A phenylalanine, set in a helix rich in acidic residues, lay at the centre of the site that a nanobody (VHH) addressed on an MmcQ/YjbR family DNA-binding protein. All structures and binding outcomes described here came from computation, and none was measured. Residues are numbered sequentially along each chain, not by an antibody scheme.

Target: MTVDDFRRIALSLEGAEEGSHMGAVDFRVGGRIFATLASAREGYGNLMLTPEQQRDFVEEAPDLFLAIKGGWGRMGATHIRLAAVQEDVLAGALRAAWKTGLEKSKRSGQAKTKKKKPLHG

Starting nanobody: QLQLVESGGGLVQAGGSMRLSCAASRNIILATFGWHRQAPGKQRELVAKIRARRTSYADSVKGRFTISRDNTKNTVYLQMNSLKVEDTAVYYCAAELYAEDGPYWGQGTQVTVSS

The predicted pose of the binder on its target:
Amino acid sequence: MTVDDFRRIALSLEGAEEGSHMGAVDFRVGGRIFATLASAREGYGNLMLTPEQQRDFVEEAPDLFLAIKGGWGRMGATHIRLAAVQEDVLAGALRAAWKTGLEKSKRSGQAKTKKKKPLHG
Amino acid sequence: QLQLVESGGGLVQAGGSMRLSCAASRNIILATFGWHRQAPGKQRELVAKIRARRTSYADSVKGRFTISRDNTKNTVYLQMNSLKVEDTAVYYCAAELYAEDGPYWGQGTQVTVSS
């Protein structure tokens, strides 16, 4: 996948908006950044995942995902290798980051309804 | 939309083995899968779950059942060994995707363990 593919898929998500932060393209939902292209020169898209999602994604596909170094990575920020990833995986990963950002924005915006927790073990 | 199709059920003698398969209609990485079962007159129960490389099992099947997946085939498996009559049930595959409301369910496959 390319930088243009990453951008296209990110902006296809409901309420997603393009912005910038410190000179790099970012993608926001409800005012919260869920993805960036700050590491595009290194061949990465960046995803704002939870630490749990990051662990799962890195364990399932270590050839596609790695934690961003430092405090951002400990908070769940994750690189995705654009050259290696297929469209359906990239779309699912971007949608996961977007959903997390949307849920956080709804907490701030006093959302009236909540969905049930996912099935997990 | 994700579709799940179970197969591999049938009749087996106690002490025997059987493998169930759950074919997914699209890529299954970044998903949580579970096998559930429902015996006649009982509530549906979670039997095994896999998320990433982590697995968990109901106490009644630990050491006998193994959940696994093959992402190249978009398929999840339940290997059932040392089968007992009390394992008789309809077995359901379930999946939950991080980005979608779920779960998605298959139609179920009957497993009958005869003594």
């Amino acid at each position: 996948m390319t930088v243009d593919d990453f951008r296209r898929i990110a902006l296809s998500l409901e309420g997603a908006e393009e912005g910038s932060h410190m000179g790099a393209v970012d993608f926001r939902v409800g005012g919260r950044i869920f993805a960036t292209l700050a590491s595009a020169r290194e061949g990465y898209g960046n995803l704002m995942l939870t630490p749990e999602q990051q662990r799962d994604f890195v364990e399932e596909a270590p050839d596609l995902f790695l934690a961003i170094k430092g405090g951002w990575g400990r908070m769940g920020a994750t690189h995705i290798r654009l050259a290696a990833v297929q469209e359906d995986v990239l779309a699912g990963a971007l949608r996961a980051a977007w959903k997390t950002g949307l849920e956080k924005s709804k907490r701030s915006g006093q959302a009236k309804t909540k969905k049930k927790k996912p099935l997990h073990g | 939309q994700l579709q799940l199709v179970e197969s591999g059920g049938g009749l087996v003698q106690a002490g025997g083995s059987m493998r169930l398969s759950c074919a997914a209609s699209r890529n299954i990485i970044l998903a949580t899968f579970g096998w559930h079962r429902q015996a006649p007159g009982k509530q549906r129960e979670l039997v095994a779950k896999i998320r990433a490389r982590r697995t968990s099992y109901a106490d009644s099947v630990k050491g006998r059942f193994t959940i696994s997946r093959d992402n190249t085939k978009n398929t999840v498996y339940l290997q059932m060994n040392s089968l007992k009559v009390e394992d008789t049930a309809v077995y359901y595959c379930a999946a939950e995707l991080y980005a979608e409301d779920g779960p998605y369910w298959g139609q179920g496959t009957q497993v009958t363990v005869s003594s």

That phenylalanine, target Phe57, was touched by binder Leu30 in CDR1 and Tyr98 in CDR3. Nearby, the target's Asp56, Glu59 and Glu60 met arginines from CDR2 and the framework. Each round was built on and compared with the current lead, initially the starting nanobody.

Round 1 made L97P/D101W in CDR3, where neither Leu97 nor Asp101 had kept a steady hold on the target. Computed binding went up, and both edits were carried forward. In a shifted pose, Trp101 lay against target Trp98, Lys99 and Leu102 and hydrogen-bonded to Glu103, while Pro97 only grazed target Lys99. The backbone of binder Tyr98 also gained a hydrogen bond to that lysine. The indole plausibly covered nonpolar surface and the proline may have stiffened the loop, but their contributions were not separated.

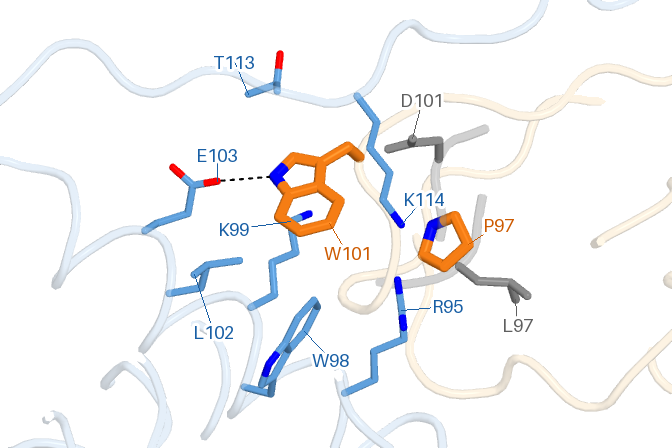
L97P/D101W with target residues including Trp98, Lys99, Leu102 and Glu103; old side chains are gray, new ones orange and target residues blue. These views use one predicted model apiece and draw its polar contacts as dashes; a bond that most other predictions lack is treated as absent in the text.

Round 2 introduced A52I in CDR2, where the alanine had rested against target Asp56 and Glu59. The variant underperformed badly in silico and was dropped. Ile52 touched target Asp56 and Glu60, but the pose moved. Despite some new contacts, binder Arg51 and Arg54 lost their salt bridges to target Glu52 and Glu59, respectively. The branched side chain probably needed more room than this close approach allowed.

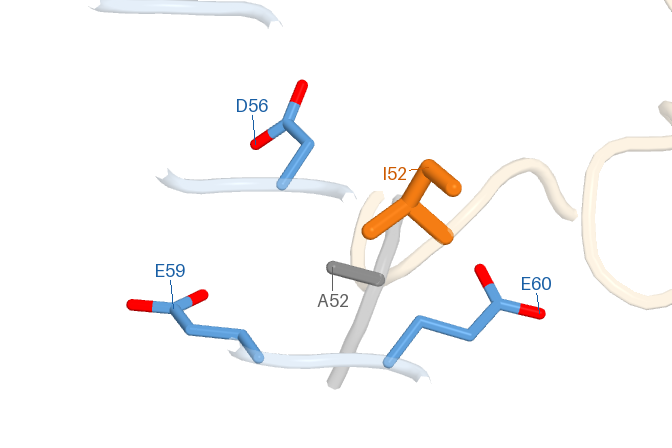
A52I beside target Asp56, Glu59 and Glu60.

Round 3 combined Y98L/A99V in CDR3. Tyr98 had contacted target Gln53, Asp56 and Phe57, with a hydrogen bond to Asp56, and Ala99 had sat against target Gly92 and Arg95. The pair was predicted to be severely damaging and was not kept. The binder could not be placed reliably, so new contacts could not be read. Loss of the aromatic ring, crowding by valine, or both may have been responsible.

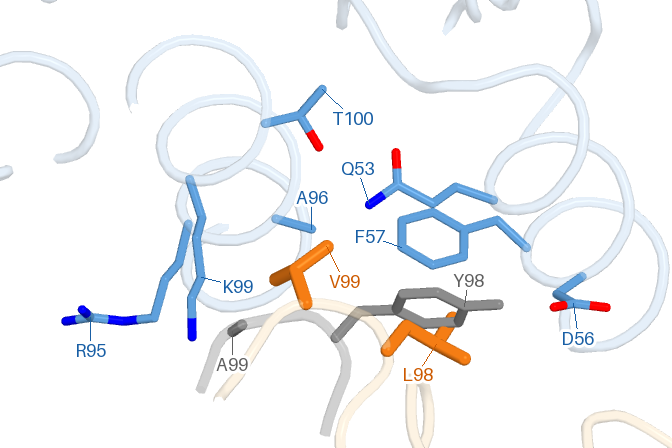
Y98L/A99V with target Gln53, Asp56, Phe57 and Arg95 among the residues drawn.

In round 4, E100D shortened a CDR3 glutamate that had made a backbone hydrogen bond with target Lys99. The edit was expected to reduce affinity, and Glu100 stayed. Asp100 merely brushed target Arg95, and several other contacts lapsed, including that of binder Trp101 with target Leu102. Since charge was conserved, side-chain length or backbone preference was the likelier cause.

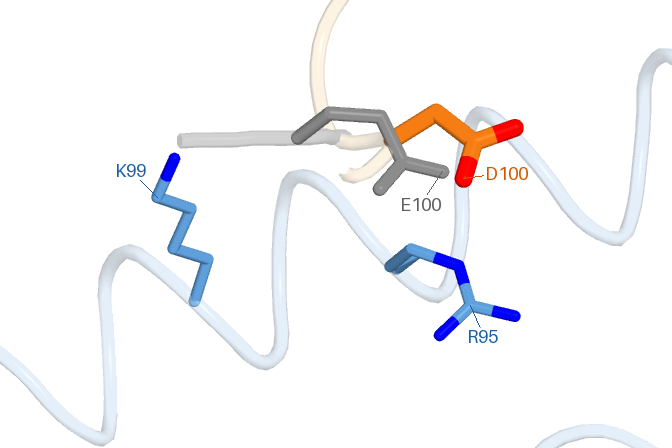
E100D near target Arg95 and Lys99.

Round 5 tested P103V, late in CDR3, at a proline with no persistent target contact. The variant was a better predicted binder and became the current lead. Val103 had no persistent contact either, so the interface did not explain the gain; an effect on loop conformation was one possibility.

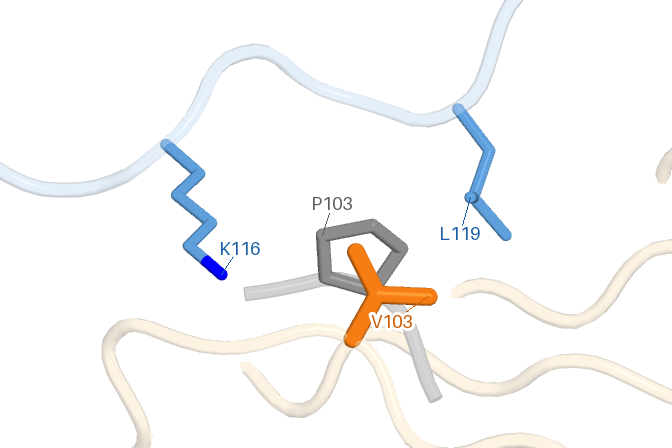
P103V with target Lys116 and Leu119.

Round 6 applied E100P to the CDR3 glutamate, which in the current lead formed a salt bridge with target Arg95 as well as its backbone bond with Lys99. Computed binding fell sharply, and the edit was discarded. Pro100 made no lasting contact. Binder Tyr98 gained target Gly92 and Ala96 but lost Gln53 and its hydrogen bond to Asp56, and framework Asn71 lost its bond to target Glu60. Proline restricts the backbone and lacks an amide hydrogen, so it probably distorted the loop.

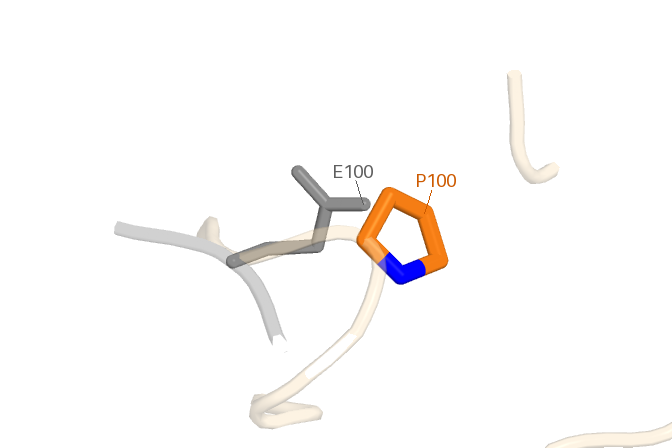
E100P, with the old binder laid onto the new pose and no target residue close enough to draw.

Round 7 made T32V in CDR1, at a threonine that had not steadily engaged the target. This was predicted to be advantageous and joined the current lead. Val32 also lacked a regular partner, leaving no direct explanation. Exchanging a hydroxyl for a methyl may have improved packing within the nanobody.

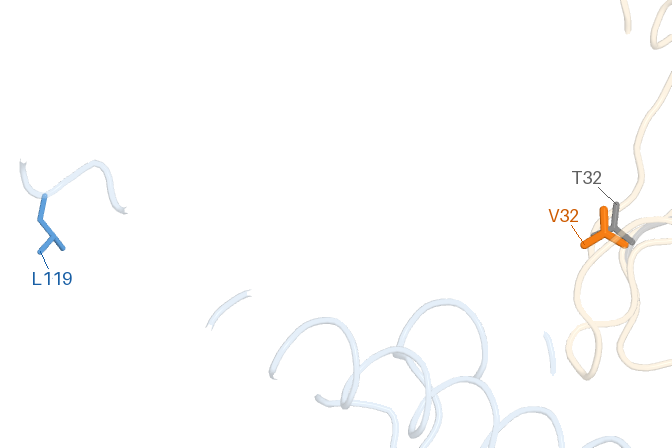
T32V with target Leu119.

Round 8 placed A52D in CDR2, where the alanine's contact was now target Asp56. The result was a far poorer predicted binder, and Ala52 was retained. No dependable pose emerged. A carboxylate here would presumably be both crowded and repelled by the target's acidic helix.

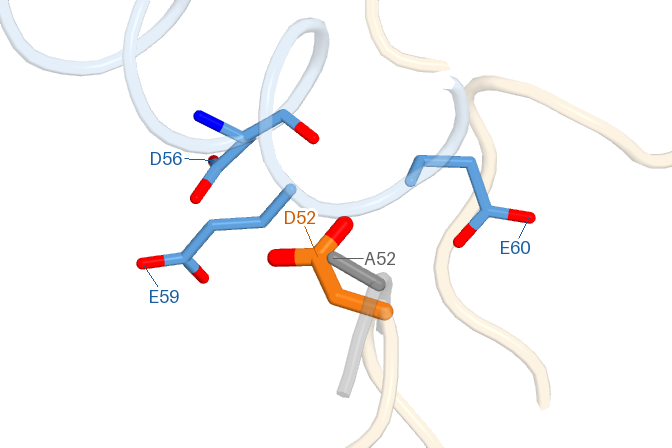
A52D beside target Asp56, Glu59 and Glu60.

Round 9 paired A99D/W101D in CDR3. Ala99 had touched target Gly92 and Arg95, with a backbone hydrogen bond to the latter, and Trp101 had covered target Trp98, Lys99 and Leu102. Computed binding went down, and neither edit was kept. Asp99 preserved the alanine's contacts and added target Ala96. Asp101 formed a salt bridge with target Lys99 but sat near the like charge of Glu103, and binder Tyr98 and Glu100 lost their backbone bonds to the lysine. The ion pair apparently could not replace the aromatic packing, although Asp99 may have shared the blame.

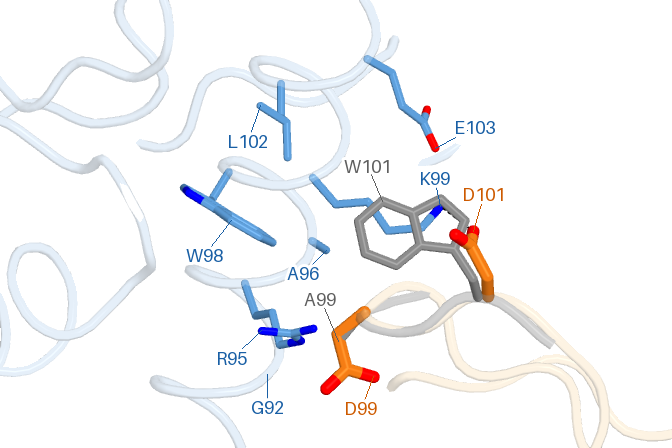
A99D/W101D with target residues including Gly92, Arg95, Trp98, Lys99 and Glu103.

In round 10, Y98R replaced the CDR3 tyrosine that lay on target Asp56 and Phe57 and hydrogen-bonded to the aspartate. The edit was expected to reduce affinity greatly and was set aside. Arg98 made a salt bridge with target Asp56 but did not cover Phe57. Binder Ala99 also came off target Gly92, and binder Trp101 off target Trp98. This single edit suggested that the ring seated the surrounding loop in a way that charge pairing could not.

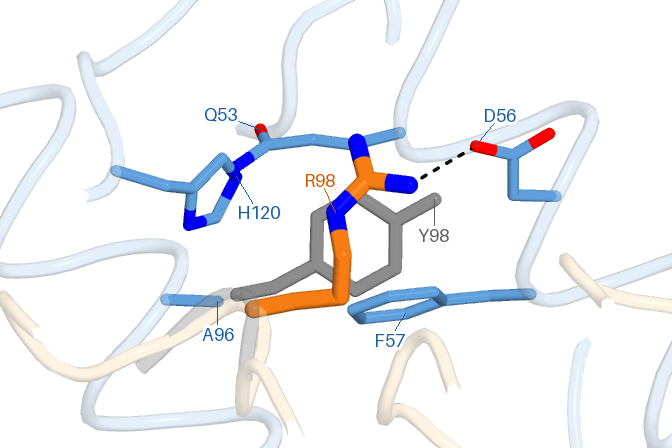
Y98R with target Gln53, Asp56, Phe57 and Ala96 among the residues shown.

Round 11 tried A99Q/W101K in CDR3, altering the alanine next to target Gly92 and Arg95 and the tryptophan that spanned target Trp98, Lys99, Leu102 and Glu103. In silico it underperformed the current lead by a wide margin. Gln99 still touched target Gly92 and Arg95 but lacked the backbone hydrogen bond, and Lys101 scarcely reached target Lys99. Losing the indole and placing one lysine beside another were plausible costs, though not separable from the effect of the glutamine.

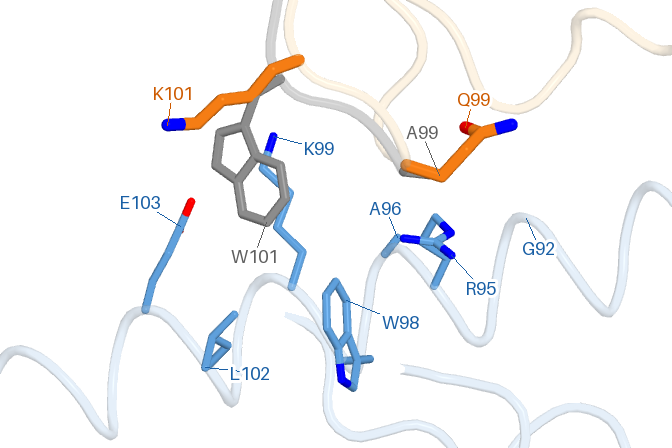
A99Q/W101K with target residues including Gly92, Arg95, Trp98, Lys99 and Leu102.

Round 12 joined R26Q/Y98N. Arg26 in CDR1 had no stable target partner, whereas Tyr98 in CDR3 had engaged target Asp56, Phe57 and Lys99. Computed binding dropped steeply, leaving the current lead in place. The complex was too uncertain to interpret. Removal of the tyrosine was the more likely cause, given the other variants at that position.

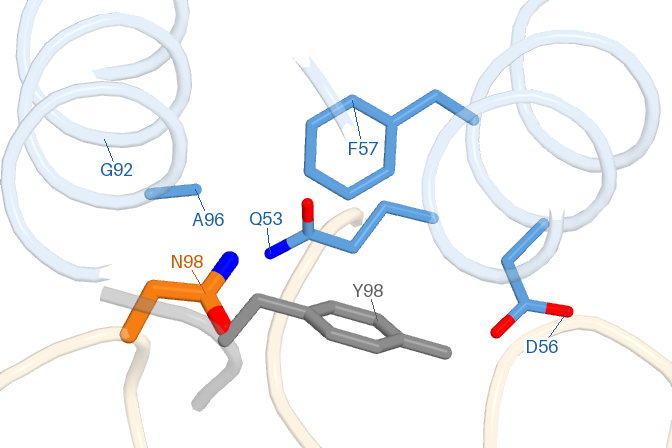
Y98N with target Gln53, Asp56, Phe57, Gly92 and Ala96.

Round 13 made N27D in CDR1, where the asparagine had lightly touched target Asp88 and Val89. It was predicted to be damaging and was not adopted. Asp27 brought a negative charge close to target Asp88. Because the two binder side chains are nearly the same shape, repulsion was the simplest reading.

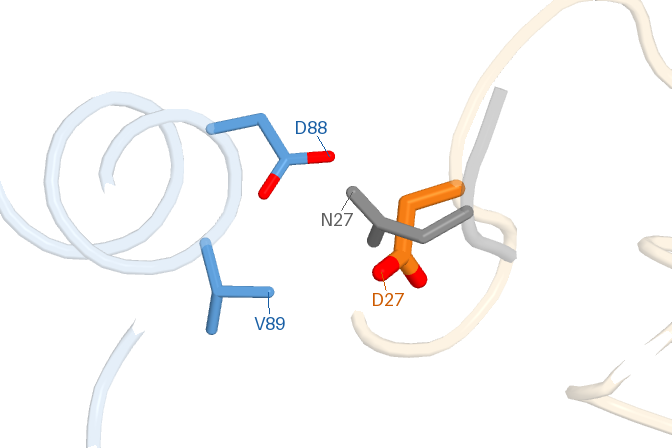
N27D beside target Asp88 and Val89.

Round 14 introduced Y98V/E100A in CDR3. The tyrosine had rested on target Asp56 and Phe57, and both residues had made backbone hydrogen bonds with target Lys99. The variant was a much poorer predicted binder and was dropped. Val98 reached target Phe57 and Ala96 but offered no hydrogen bond to Asp56, while Ala100 only skimmed target Lys99. Binder Trp101 lost target Trp98 and Glu103. Nonpolar contact with the phenylalanine seemed insufficient to hold the loop, though either edit could have unsettled it.

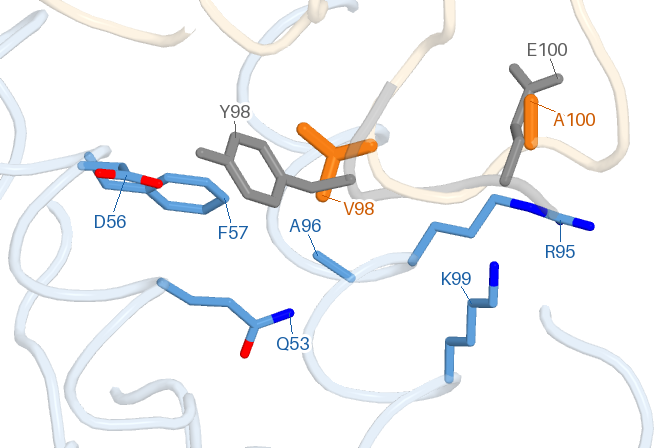
Y98V/E100A with target residues including Asp56, Phe57, Ala96 and Lys99.

In round 15, A52H changed the CDR2 alanine lying against target Asp56. A large reduction in affinity was expected, so the alanine remained. His52 contacted and hydrogen-bonded to target Glu59 and Glu60, interactions that did not account for the loss. Together with isoleucine and aspartate, it suggested that this position had little room for more than a methyl group.

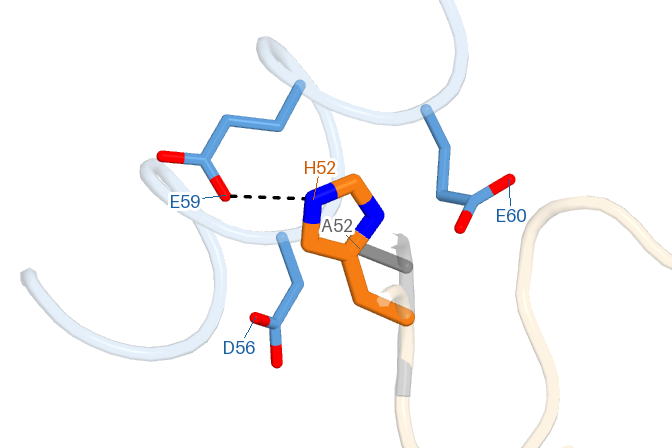
A52H beside target Asp56, Glu59 and Glu60.

Round 16 examined R26N, at the CDR1 arginine without a regular target contact. The edit was predicted to be tolerated, with computed binding about unchanged, and was not carried forward. Asn26 likewise found no partner, although binder Glu100 gained a salt bridge with target Arg95. Position 26 appeared to contribute little to the interface.

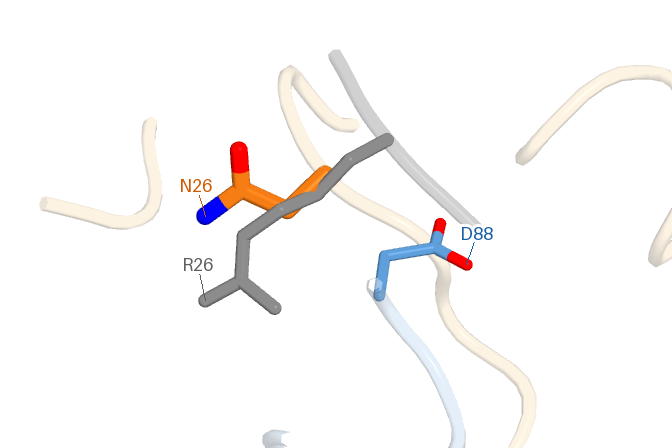
R26N with target Asp88.

Round 17 made R54A in CDR2. The arginine had formed salt bridges with target Asp56 and Glu59 while lying against the like-charged target Arg55. Computed binding declined, and Arg54 was kept. Ala54 had no sustained contact, suggesting that the salt bridges had been worth more than any relief from repulsion.

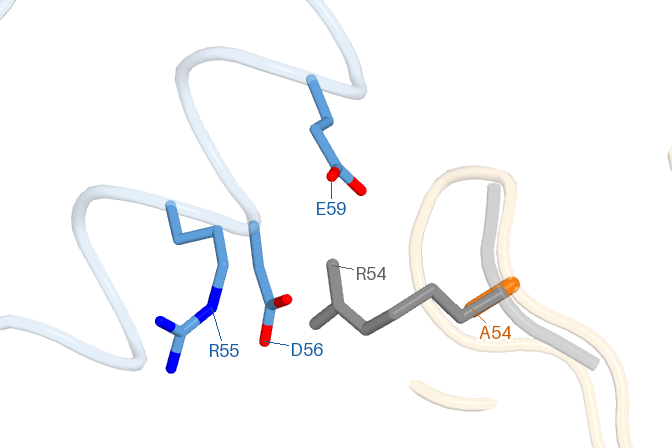
R54A with target Arg55, Asp56 and Glu59.

Round 18 reversed the charge of the same arginine, the partner of target Asp56 and Glu59, with R54D. The variant underperformed in silico and was not retained. Asp54 paired with target Arg55, but the bridges to the acidic residues were gone, and binder Arg51 now lay close to that same target arginine. This mostly acidic surface appeared to prefer a cation at position 54.

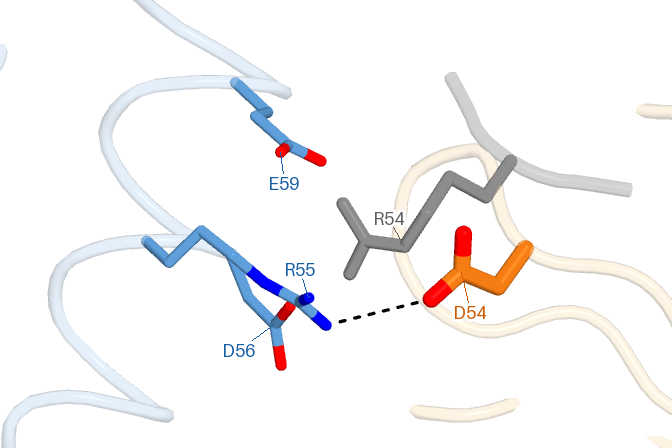
R54D with target Arg55, Asp56 and Glu59.

The best design overall was the lead established in round 7, carrying T32V/L97P/D101W/P103V. It was a far better predicted binder than the starting nanobody, and its interface was modelled with confidence.

Final nanobody: QLQLVESGGGLVQAGGSMRLSCAASRNIILAVFGWHRQAPGKQRELVAKIRARRTSYADSVKGRFTISRDNTKNTVYLQMNSLKVEDTAVYYCAAEPYAEWGVYWGQGTQVTVSS

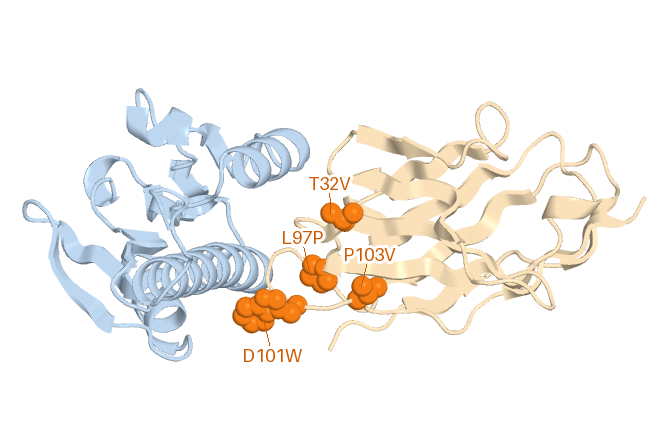
The whole final complex, with the target pale blue, the binder pale orange and side chains that differ from the start as orange spheres.

The predictions favored a binder with two aromatic anchors in CDR3: Tyr98, lying on target Phe57 and hydrogen-bonding to Asp56, and Trp101, covering target Trp98, Lys99 and Leu102 and bonding to Glu103. The case for Trp101 rested on paired edits only. Between the anchors, Ala99 and Glu100 supplied backbone hydrogen bonds to target Arg95 and Lys99. Against the acidic helix, the preferred arrangement was a small Ala52 and a positive Arg54. Framework Arg69 and Asn71 held target Glu60, and the aliphatic Ile29 and Leu30 of CDR1 together covered target Phe57, Phe65, Val89 and Ala93, although these binder positions were never varied. Valines at binder positions 32 and 103 were favored without steady target contact, and Pro97 came along with Trp101.

The predictions disfavored enlarging binder Ala52, replacing either aromatic anchor with the nonaromatic residues tried, and putting aspartate or proline at position 100. They also argued against negative charge at binder positions 27, 52 and 54, all near target carboxylates. A new salt bridge was no assurance of better computed binding when it came at the expense of aromatic packing or existing charge pairs.